Student: How does a nanobody cover a surface that mixes greasy and aromatic side chains with charges that are costly to take out of water? That is the problem on this MarR family transcriptional regulator from Burkholderiales.

The target sequence is MKEAFIRFLNLKNTLAIKADWLDLTSMQLLEICMVRSDAGQRLTITEAMGLTHVASPATIHRKLFQLLDAGYVTFEYESNNRRTKYLTPTAKSDEHFAKLGTLLLQSAT

The starting nanobody is QVQLVESGGGLAKPGGSLRLSCVATGTIDKNNFRGWYRQAPGKDRELVAEIVSARVIMYADSVKGRFTISRDDAKNAVYLQMSDLKSEDTAVYYCNIQEIVVINGRPGEYDYWGQGTRVTVSS

The predicted pose of the binder on its target:
């Protein structure tokens, strides 16, 4: 099982997103947004800023707005008259994780 | 303390145009939500449009293609250009700025509202 994971890491490294500002913390936040969205438990900005195991609240705040500007996440509202806004991965993020999923399957042999 | 000053409301005919303006006093973080809500008589307040950046803009379905939101960070302003006005656009329009911040090392939020500007669309 370790060998398959090593193959995945090698393949993943060839796919790395080409953005100067997009670091490991930004990718970790995006992964968390993706997992939470898939589970029907999306985060607000303030909830994401509470993920202190990832980074400080100030760092998370900055990284989330960078992800918004780069088009990896957007906001969706609970309703027309509700101000609660949920961080939601975009199609750009779905494409990235679909590529990772393909590499994961390739590594399983 | 941040206060929002709205202007540009008034009376319009169907098919007409109005431009709403909202200017905030004081200093606000650039990473904020600036928006317009409206409340018609006997109805709940509803989101009309909200802008975070040129790339992140939301419109209510009822105003898409007719209304345009924009912001000017140097002037602490948000604008709503309303075109092709309809009688159902009659409402009090409220400017809102929601600022997400760090307070004492913790996530915090400030929520600023204007007093409202009336828009009336009638023949």
């Amino acid at each position: 099982m370790k060998e398959a994971f090593i193959r995945f890491l090698n393949l993943k490294n060839t796919l790395a997103i080409k953005a100067d500002w997009l670091d490991l913390t930004s990718m970790q936040l995006l992964e968390i947004c993706m997992v939470r969205s898939d589970a029907g438990q999306r985060l607000t900005i303030t909830e994401a800023m509470g993920l202190t195991h990832v980074a400080s609240p100030a760092t998370i705040h900055r990284k989330l707005f960078q992800l918004l500007d780069a088009g990896y996440v957007t906001f969706e509202y609970e309703s027309n008259n509700r101000r609660t806004k949920y961080l939601t991965p975009t199609a750009k993020s779905d494409e990235h994780f679909a590529k990772l999923g393909t590499l994961l399957l390739q590594s399983a042999t | 303390q941040v206060q929002l000053v709205e202007s540009g409301g008034g009376l319009a005919k169907p098919g007409g145009s109005l431009r709403l303006s909202c200017v905030a006093t004081g200093t606000i973080d650039k990473n904020n939500f600036r928006g317009w809500y409206r409340q018609a008589p006997g109805k709940d307040r509803e989101l009309v449009a909200e802008i975070v950046s040129a790339r992140v803009i939301m419109y209510a379905d009822s105003v898409k293609g007719r209304f345009t939101i924009s912001r000017d960070d140097a002037k602490n302003a948000v604008y709503l250009q309303m075109s092709d006005l309809k009688s159902e656009d009659t409402a009090v329009y409220y400017c809102n700025i929601q600022e997400i911040v760090v307070i004492n090392g913790r996530p915090g939020e400030y929520d600023y509202w204007g007093q409202g500007t009336r828009v009336t669309v009638s023949s």

Tutor: All the structures and binding outcomes here are computed, not measured. Numbering runs sequentially along each chain, with no antibody scheme. Every swap is in the nanobody, and each variant is compared with the parent, the best design so far.

Student: Is the Phe33 to Tyr variant a poorer binder than the parent?

Tutor: Yes, it is predicted to be poorer. In CDR1, Phe33 lies against target Ile45, Phe75 and Lys85. Tyrosine trades Lys85 for Phe65, and the nanobody's Ile100 loses its backbone hydrogen bond to target His61. The hydroxyl may sit awkwardly in this greasy patch.

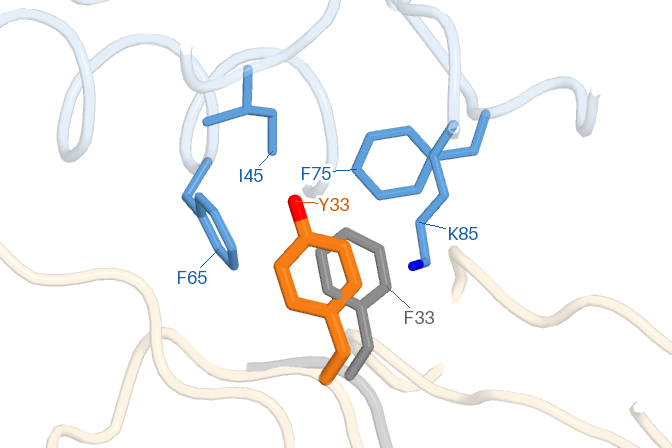
Phe33 to Tyr, with the old side chain gray, the new one orange, and target Ile45, Phe65, Phe75 and Lys85 blue. Each close-up shows one of several predicted models, with close polar atoms joined by dashes; only those that persist from model to model count as bonds in the text.

Student: How does Phe33 to His with Asp111 to Gly look for binding?

Tutor: Very poor; predicted binding deteriorates sharply, and no reliable complex emerges. Histidine is more polar, and glycine cannot make the salt bridge from CDR3 to target Arg83. Either could be responsible.

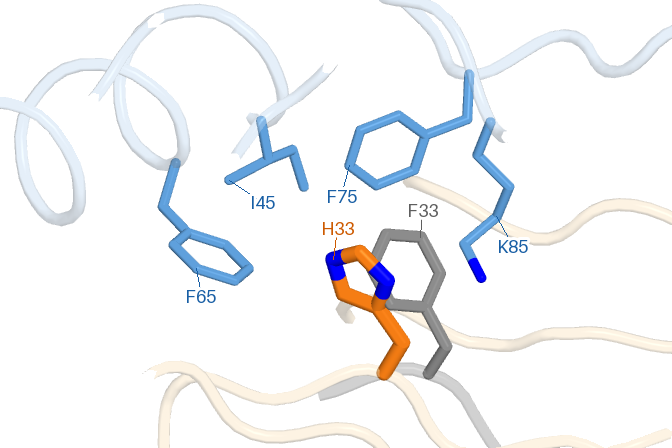
Phe33 to His beside target Ile45, Phe65, Phe75 and Lys85.

Student: What is the impact of Asn31 to Tyr with Phe33 to Glu?

Tutor: Computed binding strength is about unchanged. In CDR1, Tyr31 adds target Arg62 to its neighbours His61 and Phe65. Glu33 leaves Ile45 but forms a salt bridge with Lys85. Gains and losses may cancel, and the parent stays.

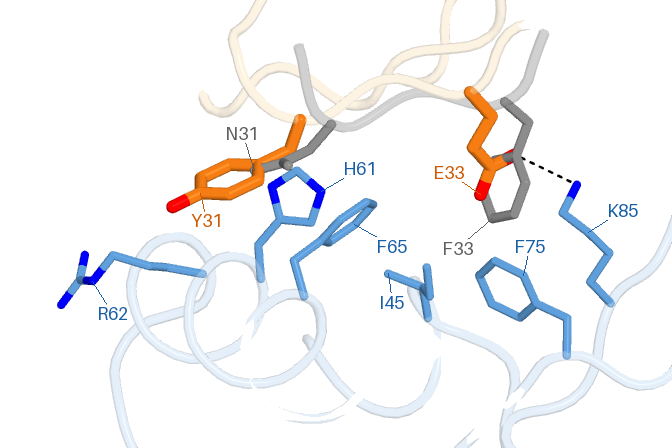
Asn31 to Tyr and Phe33 to Glu among target Ile45, His61, Arg62, Phe65, Phe75 and Lys85.

Student: Does Val52 to Asp with Ser53 to Arg bring stronger binding?

Tutor: No, modelled binding weakens. In CDR2, Arg53 turns a hydrogen bond with target Asp69 into a salt bridge. But Asp52 gives up valine's contact with Phe65 and only grazes Leu68. A charge near those nonpolar groups may cost more than the bridge returns.

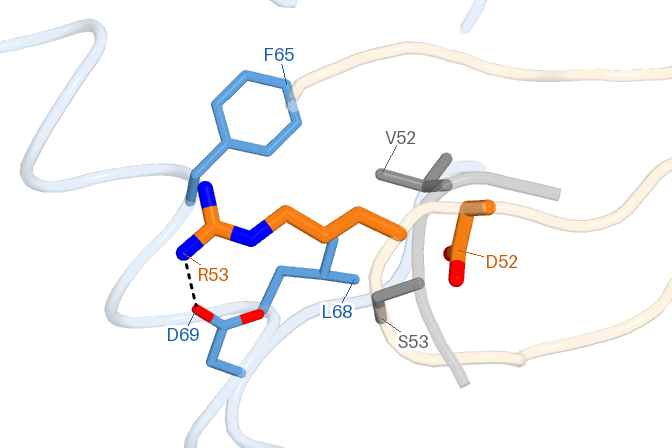
Val52 to Asp and Ser53 to Arg near target Phe65, Leu68 and Asp69.

Student: Would a Met58 to Ile variant lose grip?

Tutor: Yes, its predicted grip loosens greatly. This CDR2 methionine rests on target Tyr77. Isoleucine is also greasy, though branched and less flexible, but with no trustworthy pose the cause is unclear.

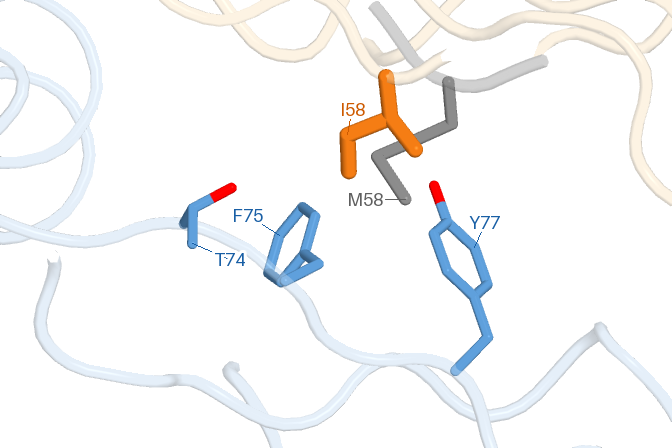
Met58 to Ile near target Thr74, Phe75 and Tyr77.

Student: Would Ile100 to Phe count as affinity maturation?

Tutor: Yes, predicted affinity matures, and this becomes the parent. The CDR3 ring keeps target Ile45 and the backbone bond to His61, though packing on Met49 and His61 drops away. The nanobody's Gln98 gains a bond to the target's Arg83 backbone. The larger ring may fill the space better, but the contacts alone don't show that.

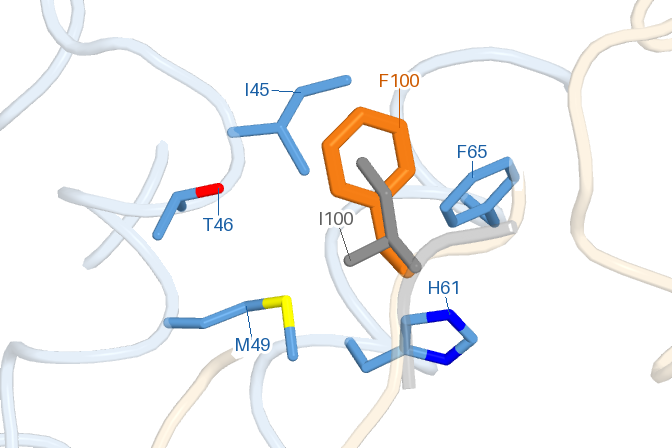
Ile100 to Phe among target Ile45, Thr46, Met49, His61 and Phe65.

Student: Is Met58 to Asn a poorer binder than this parent?

Tutor: Yes, poorer in the prediction. Methionine now spans target Phe75 and Tyr77. Asparagine adds a hydrogen bond to Tyr77 but loses Phe75, suggesting that nonpolar coverage is worth more here.

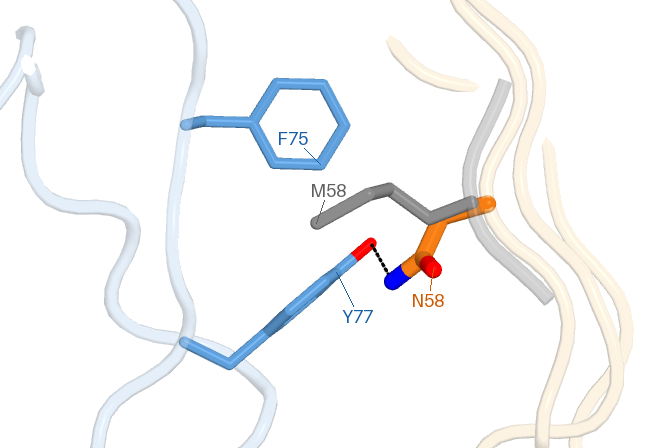
Met58 to Asn beside target Phe75 and Tyr77.

Student: How does Phe33 to Tyr look with Phe100 present?

Tutor: Poor; computed binding deteriorates. Tyrosine keeps target Ile45 and Phe75 but loses Phe65 and Lys85. Position 100 again loses its backbone bond to His61, so the hydroxyl may disturb the neighbouring loop.

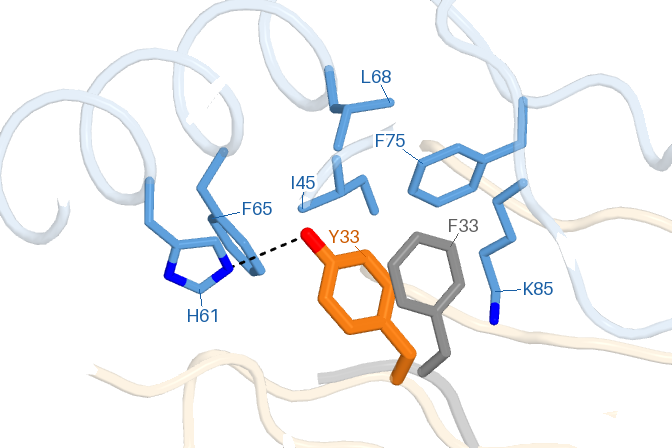
Phe33 to Tyr among target Ile45, His61, Phe65, Leu68, Phe75 and Lys85.

Student: What do Asn32 to His and Asp111 to Gln do to binding strength?

Tutor: It is predicted to decrease. Either residue at CDR1 position 32 merely brushes target Phe65. Neutral Gln111 still touches target Arg83 but forfeits the salt bridge, the likelier cause, though the swaps aren't separated.

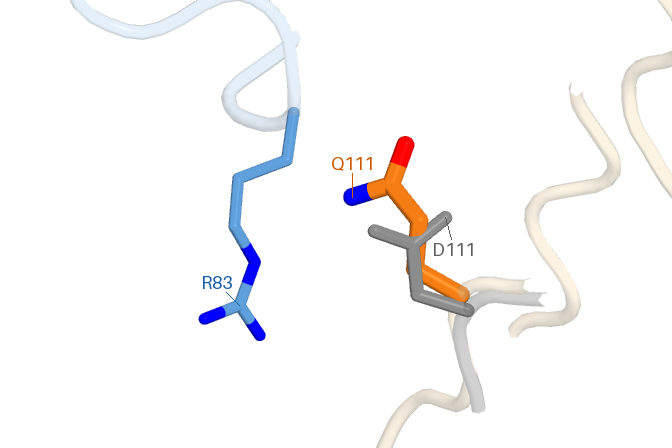
Asp111 to Gln beside target Arg83.

Student: Does Val52 to Ala with Val56 to Ala bring stronger binding?

Tutor: Yes, stronger binding is predicted, and both carry forward. Ala52 loses target Phe65 but keeps Phe75, while Ala56 retains Leu68 and Phe75. Ser53 moves its hydrogen bond from target Asp69 to the Leu68 backbone, and Asn31 gains a backbone bond to target His61. Together, the smaller side chains may let CDR2 settle closer.

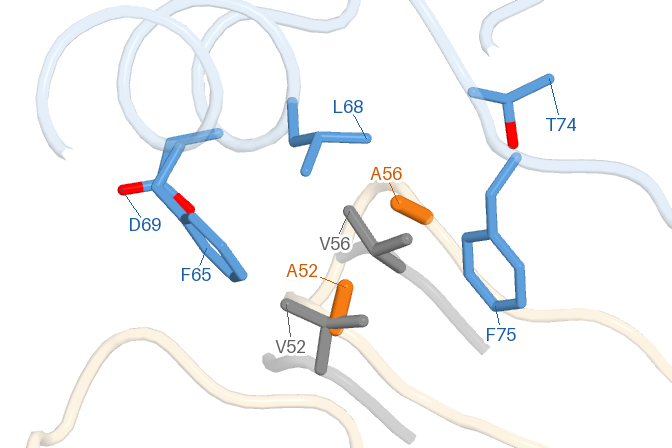
Val52 to Ala and Val56 to Ala near target Phe65, Leu68, Asp69, Thr74 and Phe75.

Student: Would Ser53 to Thr lose grip?

Tutor: No, its modelled grip stays about the same. Threonine preserves the hydroxyl and the bond to the target's Leu68 backbone. Extra packing on Leu68 brings no clear benefit, so serine stays.

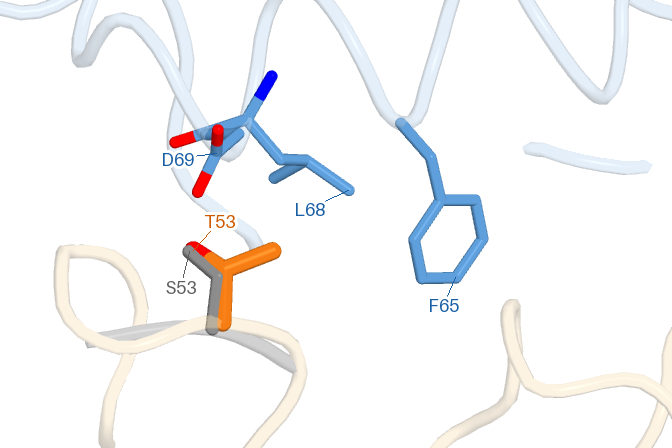
Ser53 to Thr beside target Phe65, Leu68 and Asp69.

Student: Is Gln98 to Asn an affinity-maturing swap?

Tutor: Yes, computed affinity rises, giving a new parent. Both CDR3 amides hydrogen-bond to target Lys85, and Met58 now also touches target Glu76. A shorter side chain may make that bond with less flexibility to surrender.

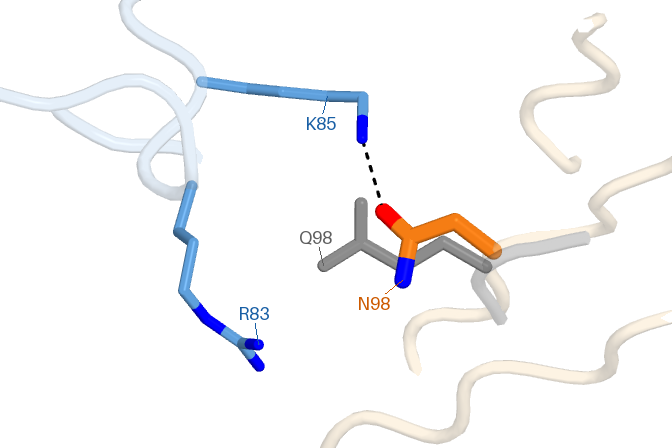
Gln98 to Asn near target Arg83 and Lys85.

Student: Is Ser53 to Thr with Tyr110 to Phe a poorer binder?

Tutor: No, it is predicted to be equivalent, and the parent stays. Threonine behaves as before, and neither ring at CDR3 position 110 holds a lasting target contact. Phe100 loses its backbone bond to target His61 without evident cost, so that bond alone is no sure guide.

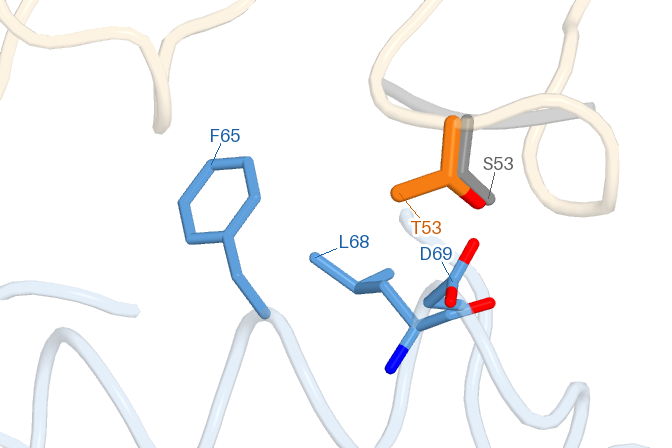
Ser53 to Thr with target Phe65, Leu68 and Asp69.

Student: How does Phe33 to Glu with Pro107 to Leu look?

Tutor: Very poor; predicted binding falls steeply, leaving no dependable pose. The pair removes both the central ring and a rigid CDR3 residue lying on target Thr46 and Met49. Glu33 was tolerated alongside Tyr31 in an earlier parent, so I can't blame it alone.

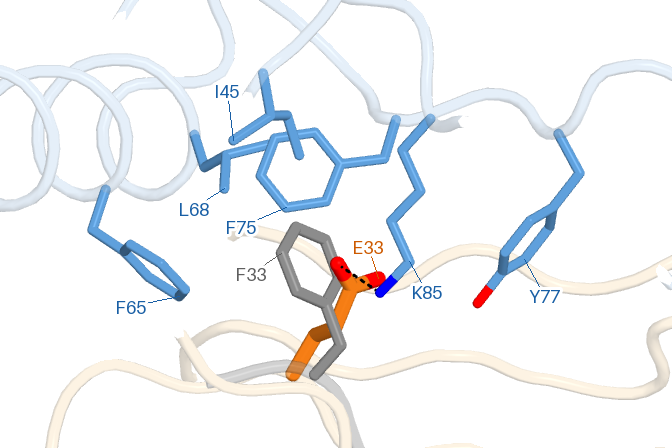
Phe33 to Glu among target Ile45, Phe65, Leu68, Phe75, Tyr77 and Lys85.

Student: What is the impact of Asn31 to Phe with Ala56 to Ile?

Tutor: Modelled binding strength drops greatly. Phe31 spreads onto target Ile45, Leu64 and Leu68 but loses the backbone bond to His61, while Ile56 keeps alanine's partners. Phe33 leaves target Phe65, Ala52 leaves Phe75, and Ser53 loses its bond to Leu68. The combined bulk may prise these loops out of place despite the new contacts.

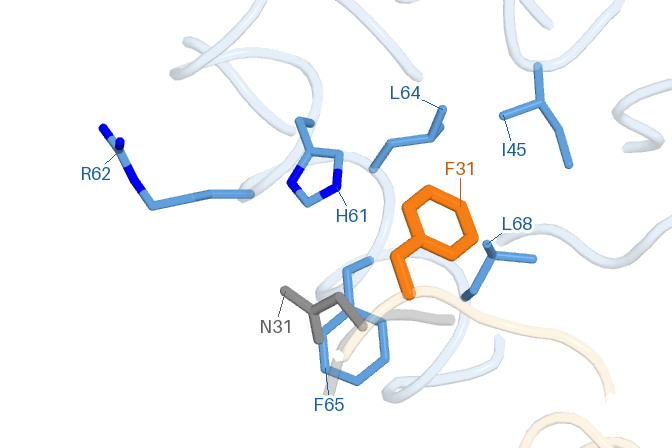
Asn31 to Phe among target Ile45, His61, Arg62, Leu64, Phe65 and Leu68.

Student: Does Met58 to Ile bring stronger binding than the present parent?

Tutor: No; predicted binding roughly matches it, and methionine stays. Isoleucine covers target Phe75 and Tyr77, losing only Glu76. The same swap fared badly in the starting design, so its effect apparently depends on the surrounding residues.

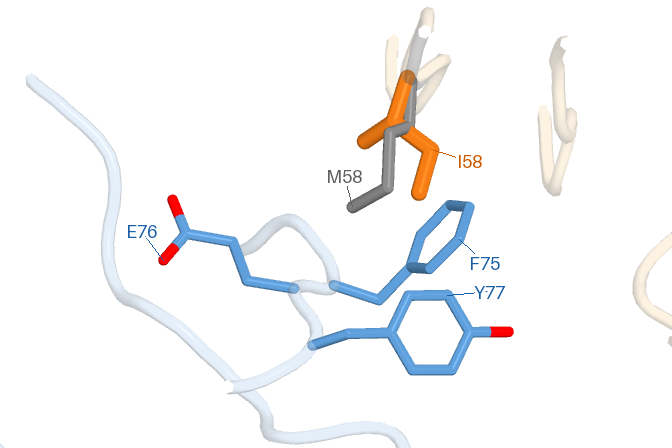
Met58 to Ile beside target Phe75, Glu76 and Tyr77.

Student: Would Glu50 to Arg lose grip?

Tutor: Yes, its computed grip loosens drastically, with no credible complex. In CDR2, Glu50 touches target Phe75, hydrogen-bonds to Tyr77 and pairs with Lys85. Arginine would put a bulky positive group beside that lysine, probably replacing attraction with repulsion.

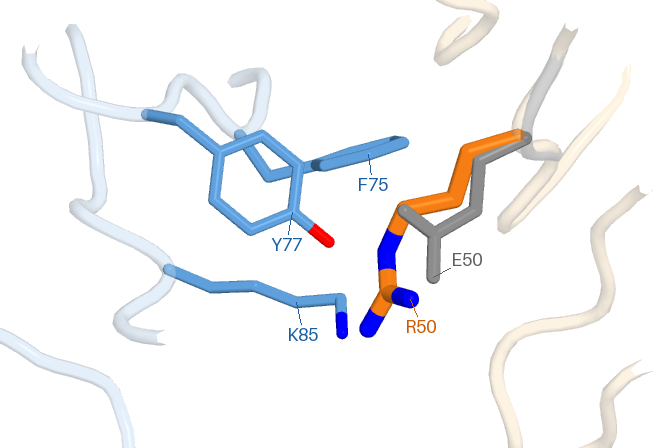
Glu50 to Arg, laid onto the earlier design's pose, with target Phe75, Tyr77 and Lys85.

Student: Would Phe33 to Gly with Gly105 to Asn mature affinity?

Tutor: No, predicted affinity erodes severely, and the pose becomes uncertain. Glycine at 33 would leave a hollow against target Ile45, Phe65 and Phe75. Gly105 scarcely reaches target Pro57, but replacing it could restrict how CDR3 bends.

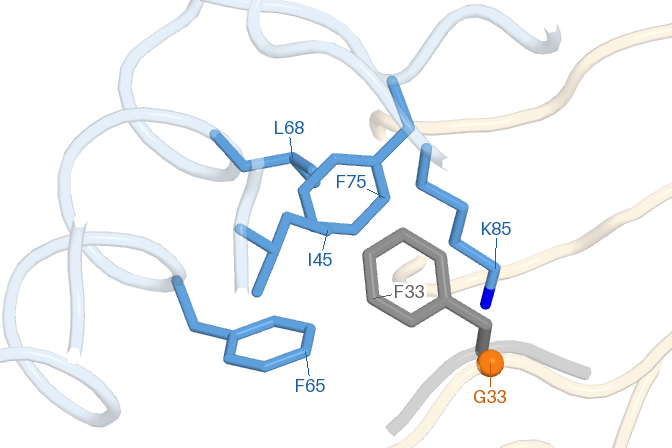
Phe33 to Gly among target Ile45, Phe65, Leu68, Phe75 and Lys85.

Student: Is Phe33 to Ile with Phe100 to Leu a poorer binder?

Tutor: Yes, far poorer in the prediction, without a convincing bound arrangement. Both rings touch target Ile45, and Phe100 also meets Met49 in this parent. The replacements are greasy but smaller, suggesting that shape matters too, though their shares are unknown.

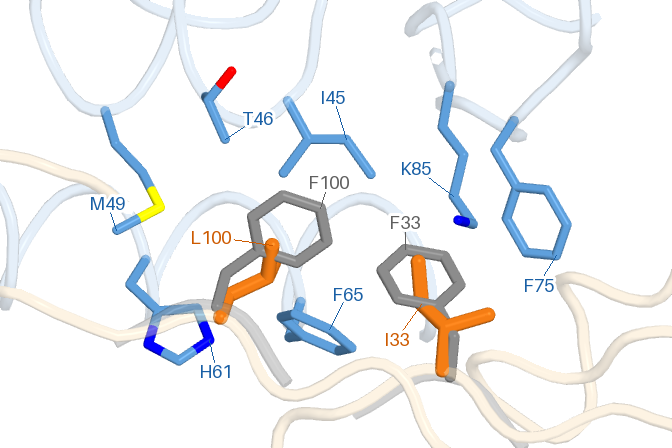
Phe33 to Ile and Phe100 to Leu among target Ile45, Thr46, Met49, His61, Phe65, Phe75 and Lys85.

Student: Which design is best overall?

Tutor: The one carrying Val52 to Ala, Val56 to Ala, Gln98 to Asn and Ile100 to Phe. It is predicted to bind far better than the start, with a confidently modelled interface.

Its sequence is QVQLVESGGGLAKPGGSLRLSCVATGTIDKNNFRGWYRQAPGKDRELVAEIASARAIMYADSVKGRFTISRDDAKNAVYLQMSDLKSEDTAVYYCNINEFVVINGRPGEYDYWGQGTRVTVSS

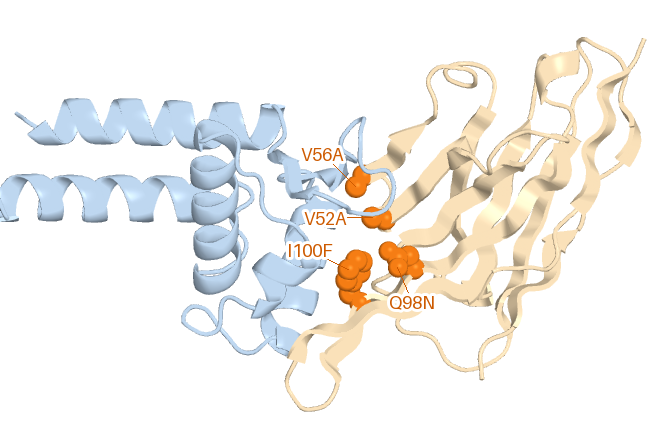
The whole final complex, with the target pale blue, the binder pale orange and side chains that differ from the start as orange spheres.

Student: What does this target want from a binder?

Tutor: The predictions favor phenylalanines at nanobody positions 33 and 100, covering target Ile45, Met49, Phe65 and Phe75. They favor small side chains at 52 and 56 as a pair, a hydroxyl at 53 for the target's Leu68 backbone, and a nonpolar residue at 58 across Phe75 and Tyr77, with methionine the safest. Glu50 and the short amide Asn98 meet target Lys85, while Asp111 pairs with target Arg83.

The predictions argue against tyrosine at 33, asparagine at 58 and a positive charge at 50. Combinations that remove the acid at 111, put a charge at 52, shrink both rings or add bulk at both 31 and 56 also fare poorly. A close fit with matched charges appears to count for more than extra contacts.